# Mutating a minibinder against an MPN domain-containing protein

The target is an MPN domain-containing protein from unclassified Theionarchaea.

Target sequence: MTQTATKLLNTFDGHLKDLFSASIEELLQVEGIEFLKACQIKAGFELVKRTASFCEEDHPFINSTDDVVTLVGPHMMYLHQEEFKVLLLDSRNRLIRYHTVSIGSLDTTLVHPRDVFRPAIAASAASIILVHNHPSGDPTPSEQDILLTRELCMCSKVVCIDILDHVIIGFTDYTSMKLRELM

Starting binder: MSKKERALLKPEHYLELFKDVSPEELERGLRFNFGRARASGEKSEAEKASLDEKERVFAEVVEIKKQ

Backbone model:
């Protein structure tokens, strides 16, 4: 391992997730890493993240929690901040697209029902799946996650757009709120 | 329909939810959703009435947005 590679790993305490999530500015703080090298490293990490994502088509079928995790998990487990996403599905559970609702802590960024159902209506989605990550790596739902999910489910019944699940992404694990009977 | 659902089924709530959606887009999406909901399975009279009420509220929202 080169001396620069060793310094890079030491800066992030050998935690590959922290290294994969590092910004360009964070990489530049490592001795021997200049702007071009930092960009090359980020490009390499992005390629690894995309290779780890297993999606063979633009509009895959989403029939299980594992399909959700395969689609978005590798990208979301590397995030430094919470991101809340909505997967928009057609009547055959095929992905129309996904939509990022918010970036930042859910404690400081409110997810409003309008931010979820507006894109769903615009896309003519038959159903949706909610996804967010916990930067801590612990996918255990918070009380706020539970309350938000239940509020969204009440709205979904009124607009006739089913929420099939809410999946919380940790580092190596995930939680399905539907399977946990929290929605 | 639950008490909480009925409290949410008001035009002003949906006007805020969809304030940035054109009335044409909203009407198209909701017609598709309600058409699918009516076509699935056999429905009780209570279920039909619930869908009718929801559809009337959304039709009102669409008309308000066209103004």

Every structure and binding effect described here is computed, and none is measured.

## Trial 1: N33W

N33 sits in the third helix of the starting binder, our first reference, which has no reliable placement on the target and so no contacts to assign. As far as predicted binding goes, N33W is detrimental. The placement stays uncertain, leaving no structural explanation.

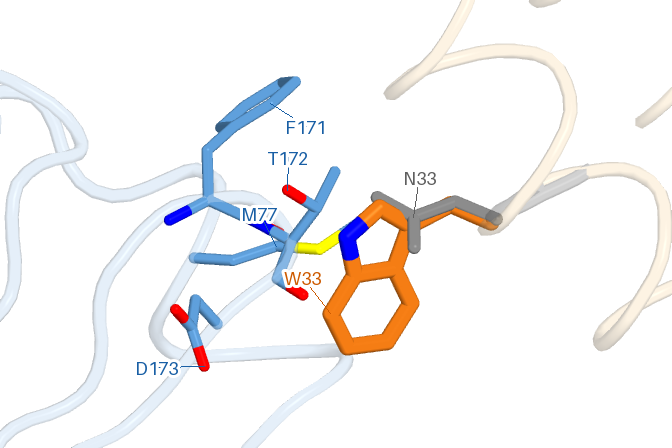
N33W near target M77, F171, T172 and D173, with the old binder overlaid on the new pose, the old side chain gray, the new one orange and target residues blue. The close-ups each come from a single predicted structure, whose polar contacts are dashed; the discussion ignores those that don't recur across predictions.

## Trial 2: G35I/V62I

G35 lies in the binder's third helix and V62 in its fourth, neither with a known partner. With G35I/V62I, the binder is predicted to perform like the reference. The added hydrophobic bulk does not settle it onto the target, and the reference stays.

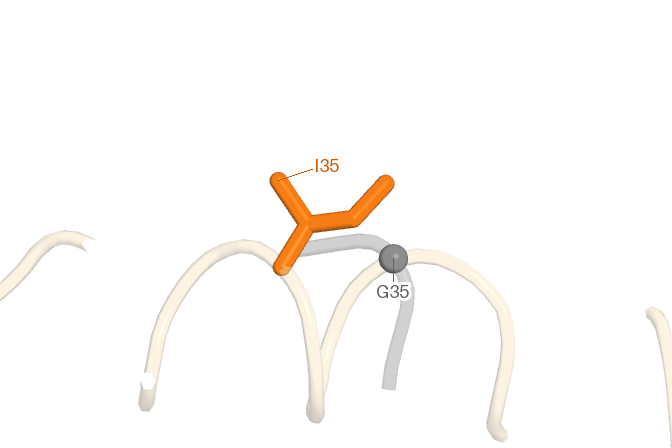
G35I, with no target residue close enough to draw.

## Trial 3: E5P

E5, in the binder's first helix, also has no assignable contacts. What E5P does in the model is reduce binding. Proline lacks the backbone NH used in helical hydrogen bonds and may disturb this helix, but the docking remains too uncertain to tell.

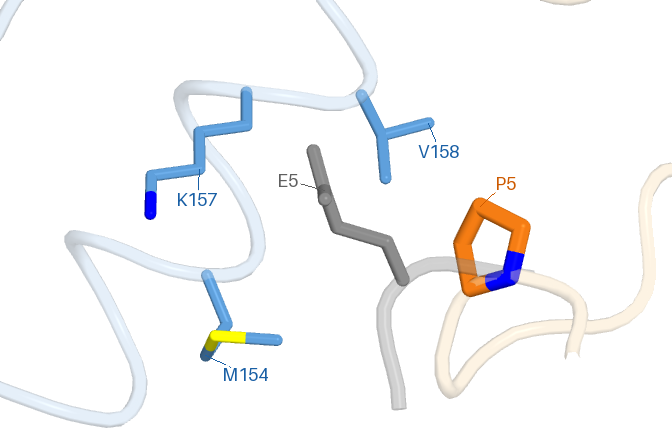
E5P with target M154, K157 and V158.

## Trial 4: L30Q/R36V

L30 and R36 both belong to the third helix of the still unplaced binder. With L30Q/R36V, the predicted association seems to deteriorate. No trustworthy interface appears, and the loss cannot be assigned to either mutation.

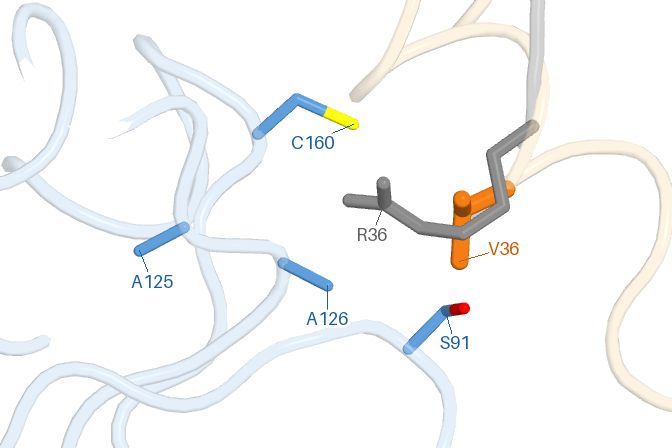
R36V with target S91, A125, A126 and C160.

## Trial 5: H13F/K19P

H13 is in the binder's second helix and K19 in the loop after it, again without defined contacts. In this binder, H13F/K19P greatly boosts predicted binding, and the variant becomes the reference.

The binder now docks convincingly. F13 rests against target C155 and V158, a nonpolar helical surface that probably suits phenylalanine better than the more polar histidine. P19 makes no lasting contact, though it could stiffen the loop. This trial alone cannot divide the credit.

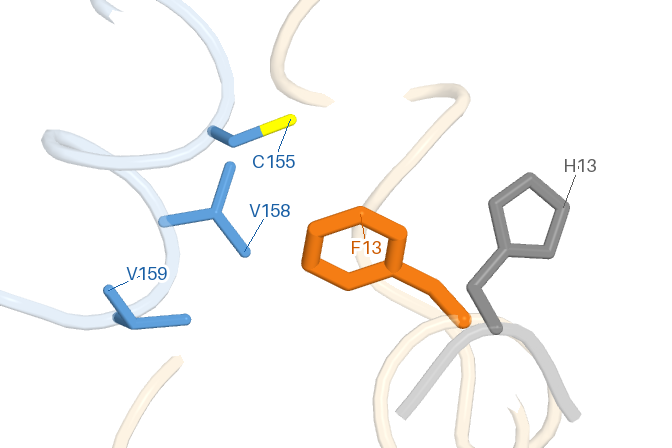
H13F with target C155, V158 and V159.

## Trial 6: L8A/L9F

L8, in the binder's first helix, lies against target M154 and V158, while L9, in the next loop, only grazes V158. For predicted binding, L8A/L9F is severely detrimental. The binder loses its defined position. Alanine is probably too short to cover the surface that leucine did, although the bulkier F9 may also interfere.

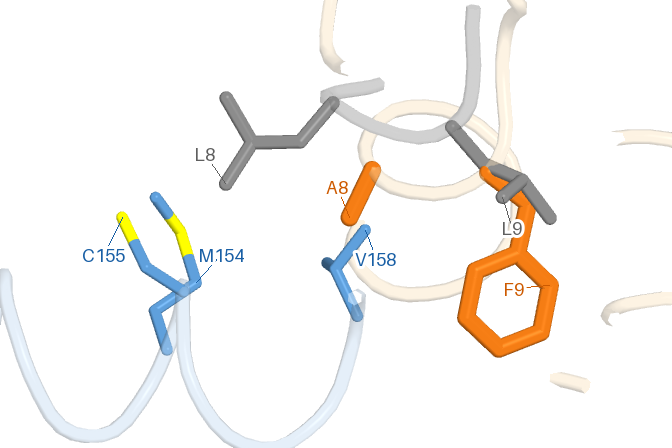
L8A/L9F with target M154, C155 and V158.

## Trial 7: F18L/R36M

The binder's loop residue F18 nestles among target F117, R118, I121 and V159. Its R36 lies against target A126 and hydrogen-bonds to the backbone of A126 and C160. Carrying F18L/R36M, the binder is predicted to fall far short of the reference.

L18 keeps R118 and I121 but loses F117 and V159. M36 meets target S91 instead of arginine's partners, and the hydrogen bond from binder R28 to target S124 disappears. Leucine plausibly cannot bridge the two target helices as the ring does, but neither mutation is isolated here.

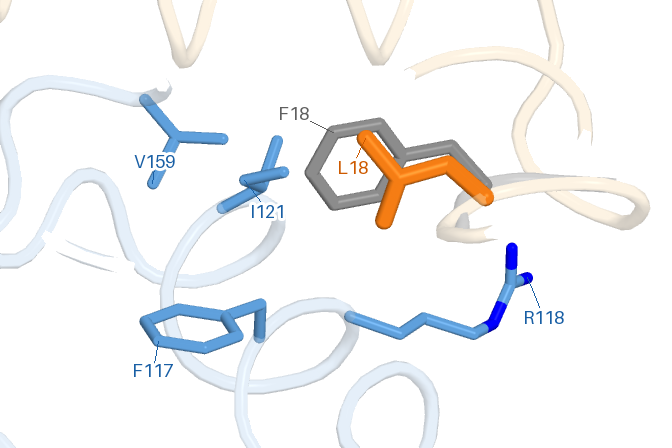
F18L with target F117, R118, I121 and V159.

## Trial 8: R36V

The reference still has R36 bonded to the backbone of target A126 and C160. What R36V does on its own is strongly boost predicted binding, and it joins H13F/K19P in the new reference.

V36 has no persistent target contact, and binder R28 loses its bond to target S124, so the contacts do not explain the gain. Perhaps confining a long, charged arginine costs more than its hydrogen bonds repay. The result points toward F18L as a culprit in trial 7, though methionine may behave differently from valine. In trial 4, R36V came with L30Q and without F13, either of which could have hidden its benefit.

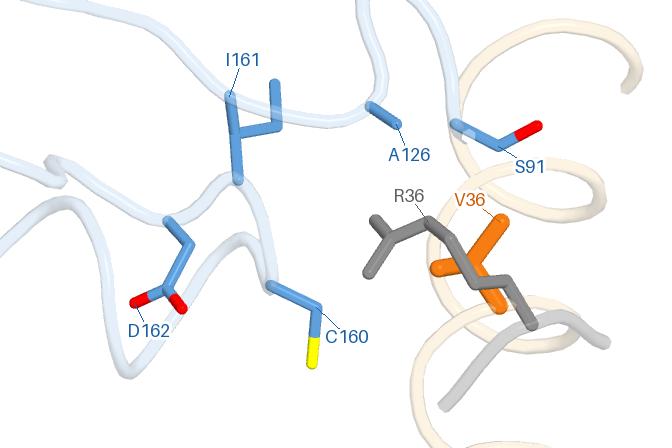
R36V with target S91, A126, C160, I161 and D162.

## Trial 9: N33W/F34L

In the binder's third helix, N33 hydrogen-bonds to the backbone of target A125 and touches I161, while F34 covers target C160. With N33W/F34L, the modelled association seems to deteriorate sharply. The binder no longer docks reliably. Both side chains meet the target's loops, so either mutation could be responsible.

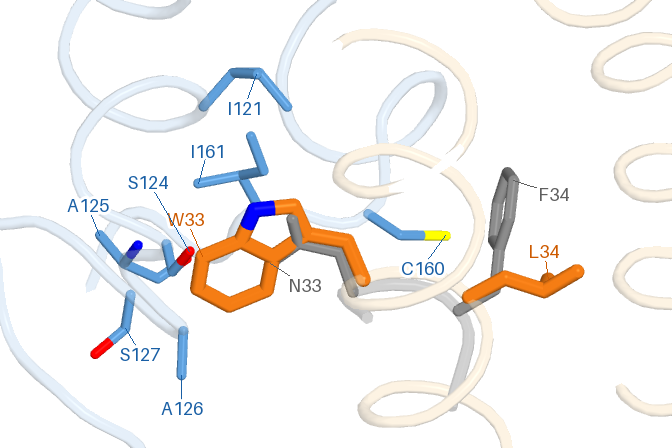
N33W/F34L overlaid on the earlier design's pose, with target I121, S124, A125, A126, S127, C160 and I161.

## Trial 10: N33W

This trial changes only N33, the binder's link to target A125 and I161. In this binder, N33W greatly reduces predicted binding. The docking again becomes uncertain, so tryptophan is enough to produce a loss like that of trial 9, and the effect of F34L remains unknown. The indole is probably too large for the spot where asparagine's small amide meets the target backbone.

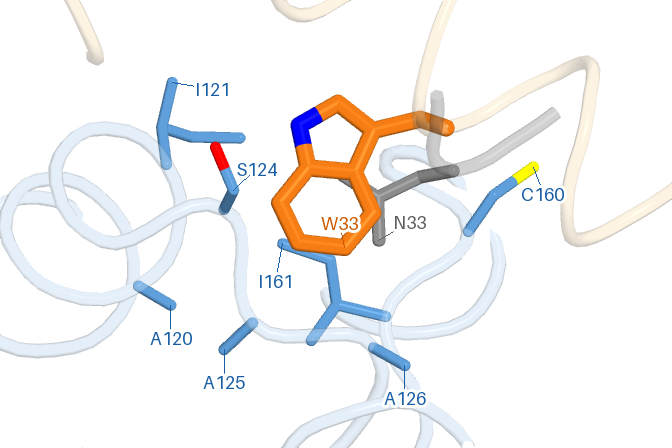
N33W with target A120, I121, S124, A125, A126, C160 and I161.

## Trial 11: F13H

Binder F13 now spans target C155, V158 and V159, and this mutation restores the starting residue. As far as predicted binding goes, F13H is highly detrimental.

H13 only brushes C155. Other contacts go too: binder L8 with target V158, L17 with F117, and F32 with A126. With P19 and V36 unchanged, this isolates the importance of phenylalanine, whose nonpolar ring appears to seat the binder so that other side chains reach their partners.

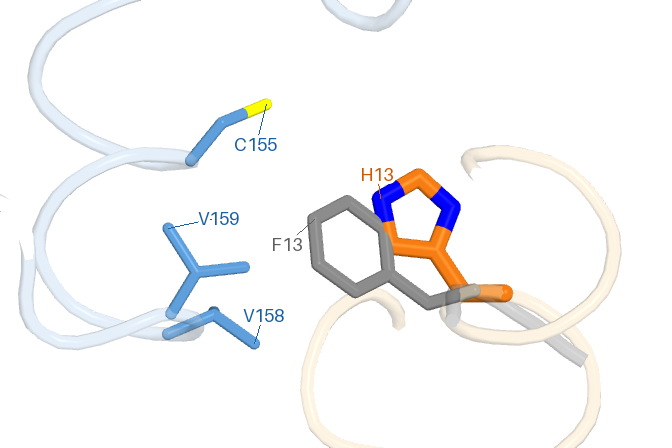
F13H with target C155, V158 and V159.

## Trial 12: L8W/F13W

Binder L8 and F13 share one target helix, L8 at M154 and V158, and F13 at C155, V158 and V159. With L8W/F13W, the binder is predicted to underperform the reference by a wide margin.

W8 extends its reach to target E151 and C155, but W13 retains only C155. Binder E5 leaves target K157 and L17 leaves F117, while R28 regains its bond to S124. The paired indoles may crowd this surface and shift the binder, though neither is tested alone.

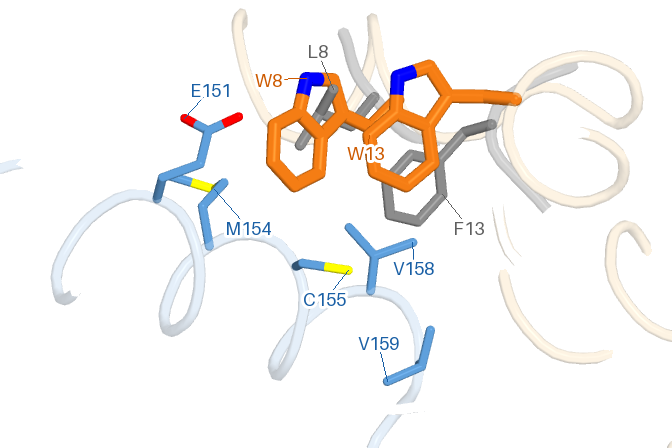
L8W/F13W with target E151, M154, C155, V158 and V159.

## Trial 13: K4G/E25D

K4, in the binder's first helix, leans on target M154, and E25, in the third, skims target I121. K4G/E25D leaves predicted binding about as it was, and is not carried forward.

G4 and D25 make only glancing contact with those same partners. Binder E5 picks up target M154 and V158, L8 picks up C155, and L30 loses I121. Both mutated positions look peripheral, with neighbors perhaps making up for the missing lysine.

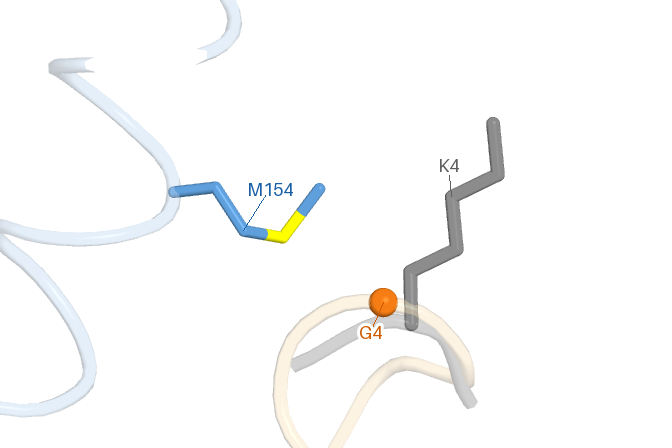
K4G with target M154.

## Trial 14: K4E/V36R

Binder K4 rests on target M154, while V36 has no regular partner. With K4E/V36R, the predicted association seems to weaken.

E4 still meets M154, and R36 recovers its hydrogen bonds to the backbone of target A126 and C160. However, binder N33 switches its bond from the backbone of target A125 to that of V159, and L30 loses I121. Arginine may displace the third helix, which would agree with trial 8, but the charge reversal at position 4 could contribute.

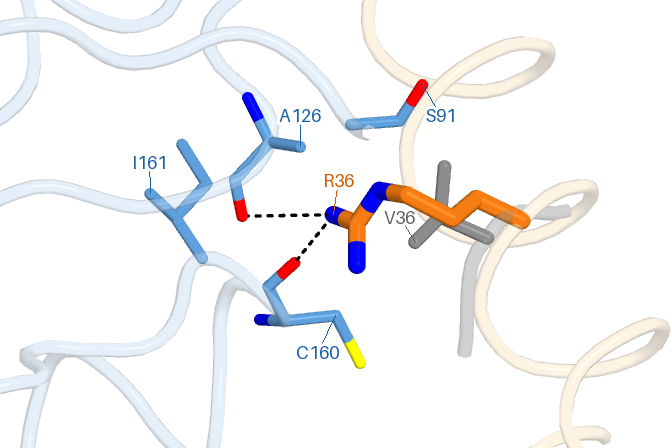
V36R with target S91, A126, C160 and I161.

## Trial 15: L30Y

L30, in the binder's third helix, sits against target I121. In this binder, L30Y reduces predicted binding.

Y30 hardly reaches I121. Binder E5 and F58 gain contacts with target V158 and V159, respectively, but F13 loses V159, L17 loses F117, and N33 loses its bond to A125. The larger, partly polar tyrosine probably fits less well and unsettles the surrounding interface.

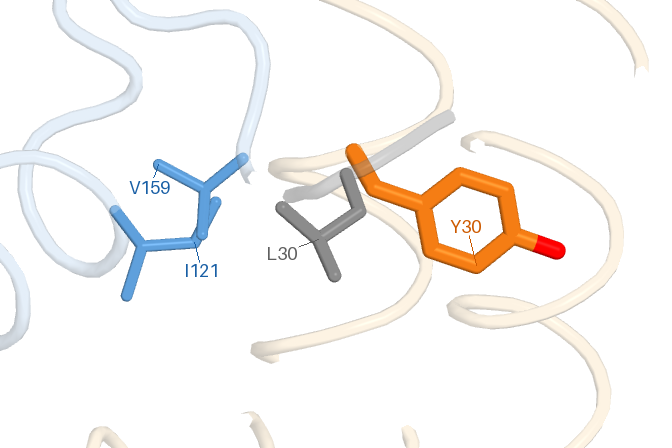
L30Y with target I121 and V159.

## Trial 16: Y14V/E16W

In the binder's second helix, Y14 lies over target V158 and V159 and hydrogen-bonds to the V158 backbone, while E16 just grazes target R114. For predicted binding, Y14V/E16W is detrimental.

V14 makes no sustained contact. W16 reaches target H112 and P113, binder P19 gains R114, and F58 gains V159. Meanwhile L8 loses V158, F13 loses V159 and L17 loses F117. New contacts at the rim probably fail to replace tyrosine's central ring and hydroxyl, although the mutations are not separated.

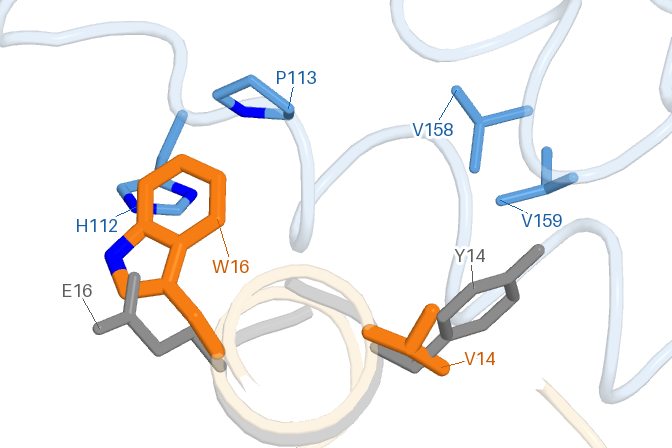
Y14V/E16W with target H112, P113, V158 and V159.

## The resulting design: H13F/K19P/R36V

The best design is the reference from trial 8. It has a confidently modelled interface and is predicted to bind far better than the starting binder.

Final binder: MSKKERALLKPEFYLELFPDVSPEELERGLRFNFGVARASGEKSEAEKASLDEKERVFAEVVEIKKQ

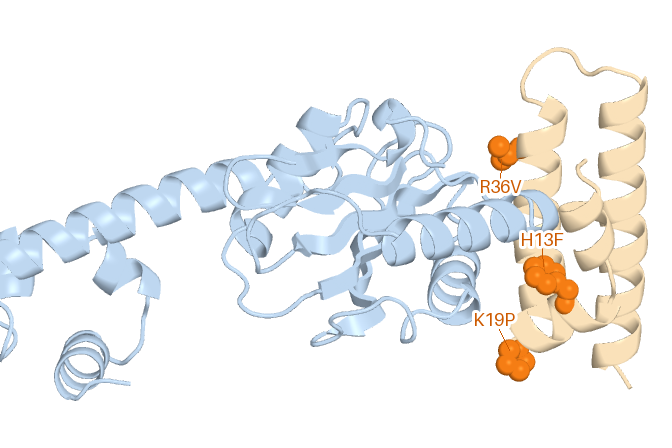
The final complex, with the target pale blue, the binder pale orange and the side chains that differ from the start as orange spheres.

## What the target wants

The predictions favor well-fitted hydrophobic side chains across two target helices. On the helix bearing C155, V158 and V159, the best-supported choice is phenylalanine at binder position 13. Leucine at 8 and tyrosine at 14 flank it, with Y14 adding a backbone hydrogen bond. Binder F18 bridges to the helix bearing F117 and I121, where L17 and L30 add aliphatic packing. The evidence for L8, Y14 and F18 comes from paired mutations.

Near target A125 and I161, the predictions favor the small, polar N33, with binder F32 against target S124 and A126, and F34 and A37 against C160. At position 36 they prefer valine to arginine, despite arginine's hydrogen bonds.

The model also shows salt bridges from binder E5 to target K157 and from D20 to R118, and a hydrogen bond from binder K54 to the K157 backbone, though their individual worth is unknown. Positions 4 and 25 appear tolerant, and P19 is retained without separate evidence of benefit.

The predictions argue against histidine at 13, tyrosine at 30, tryptophan at 33, and tryptophans at 8 and 13 together. They also caution against shrinking L8, Y14 or F18, or trading the central hydrophobic fit for extra contacts at the rim.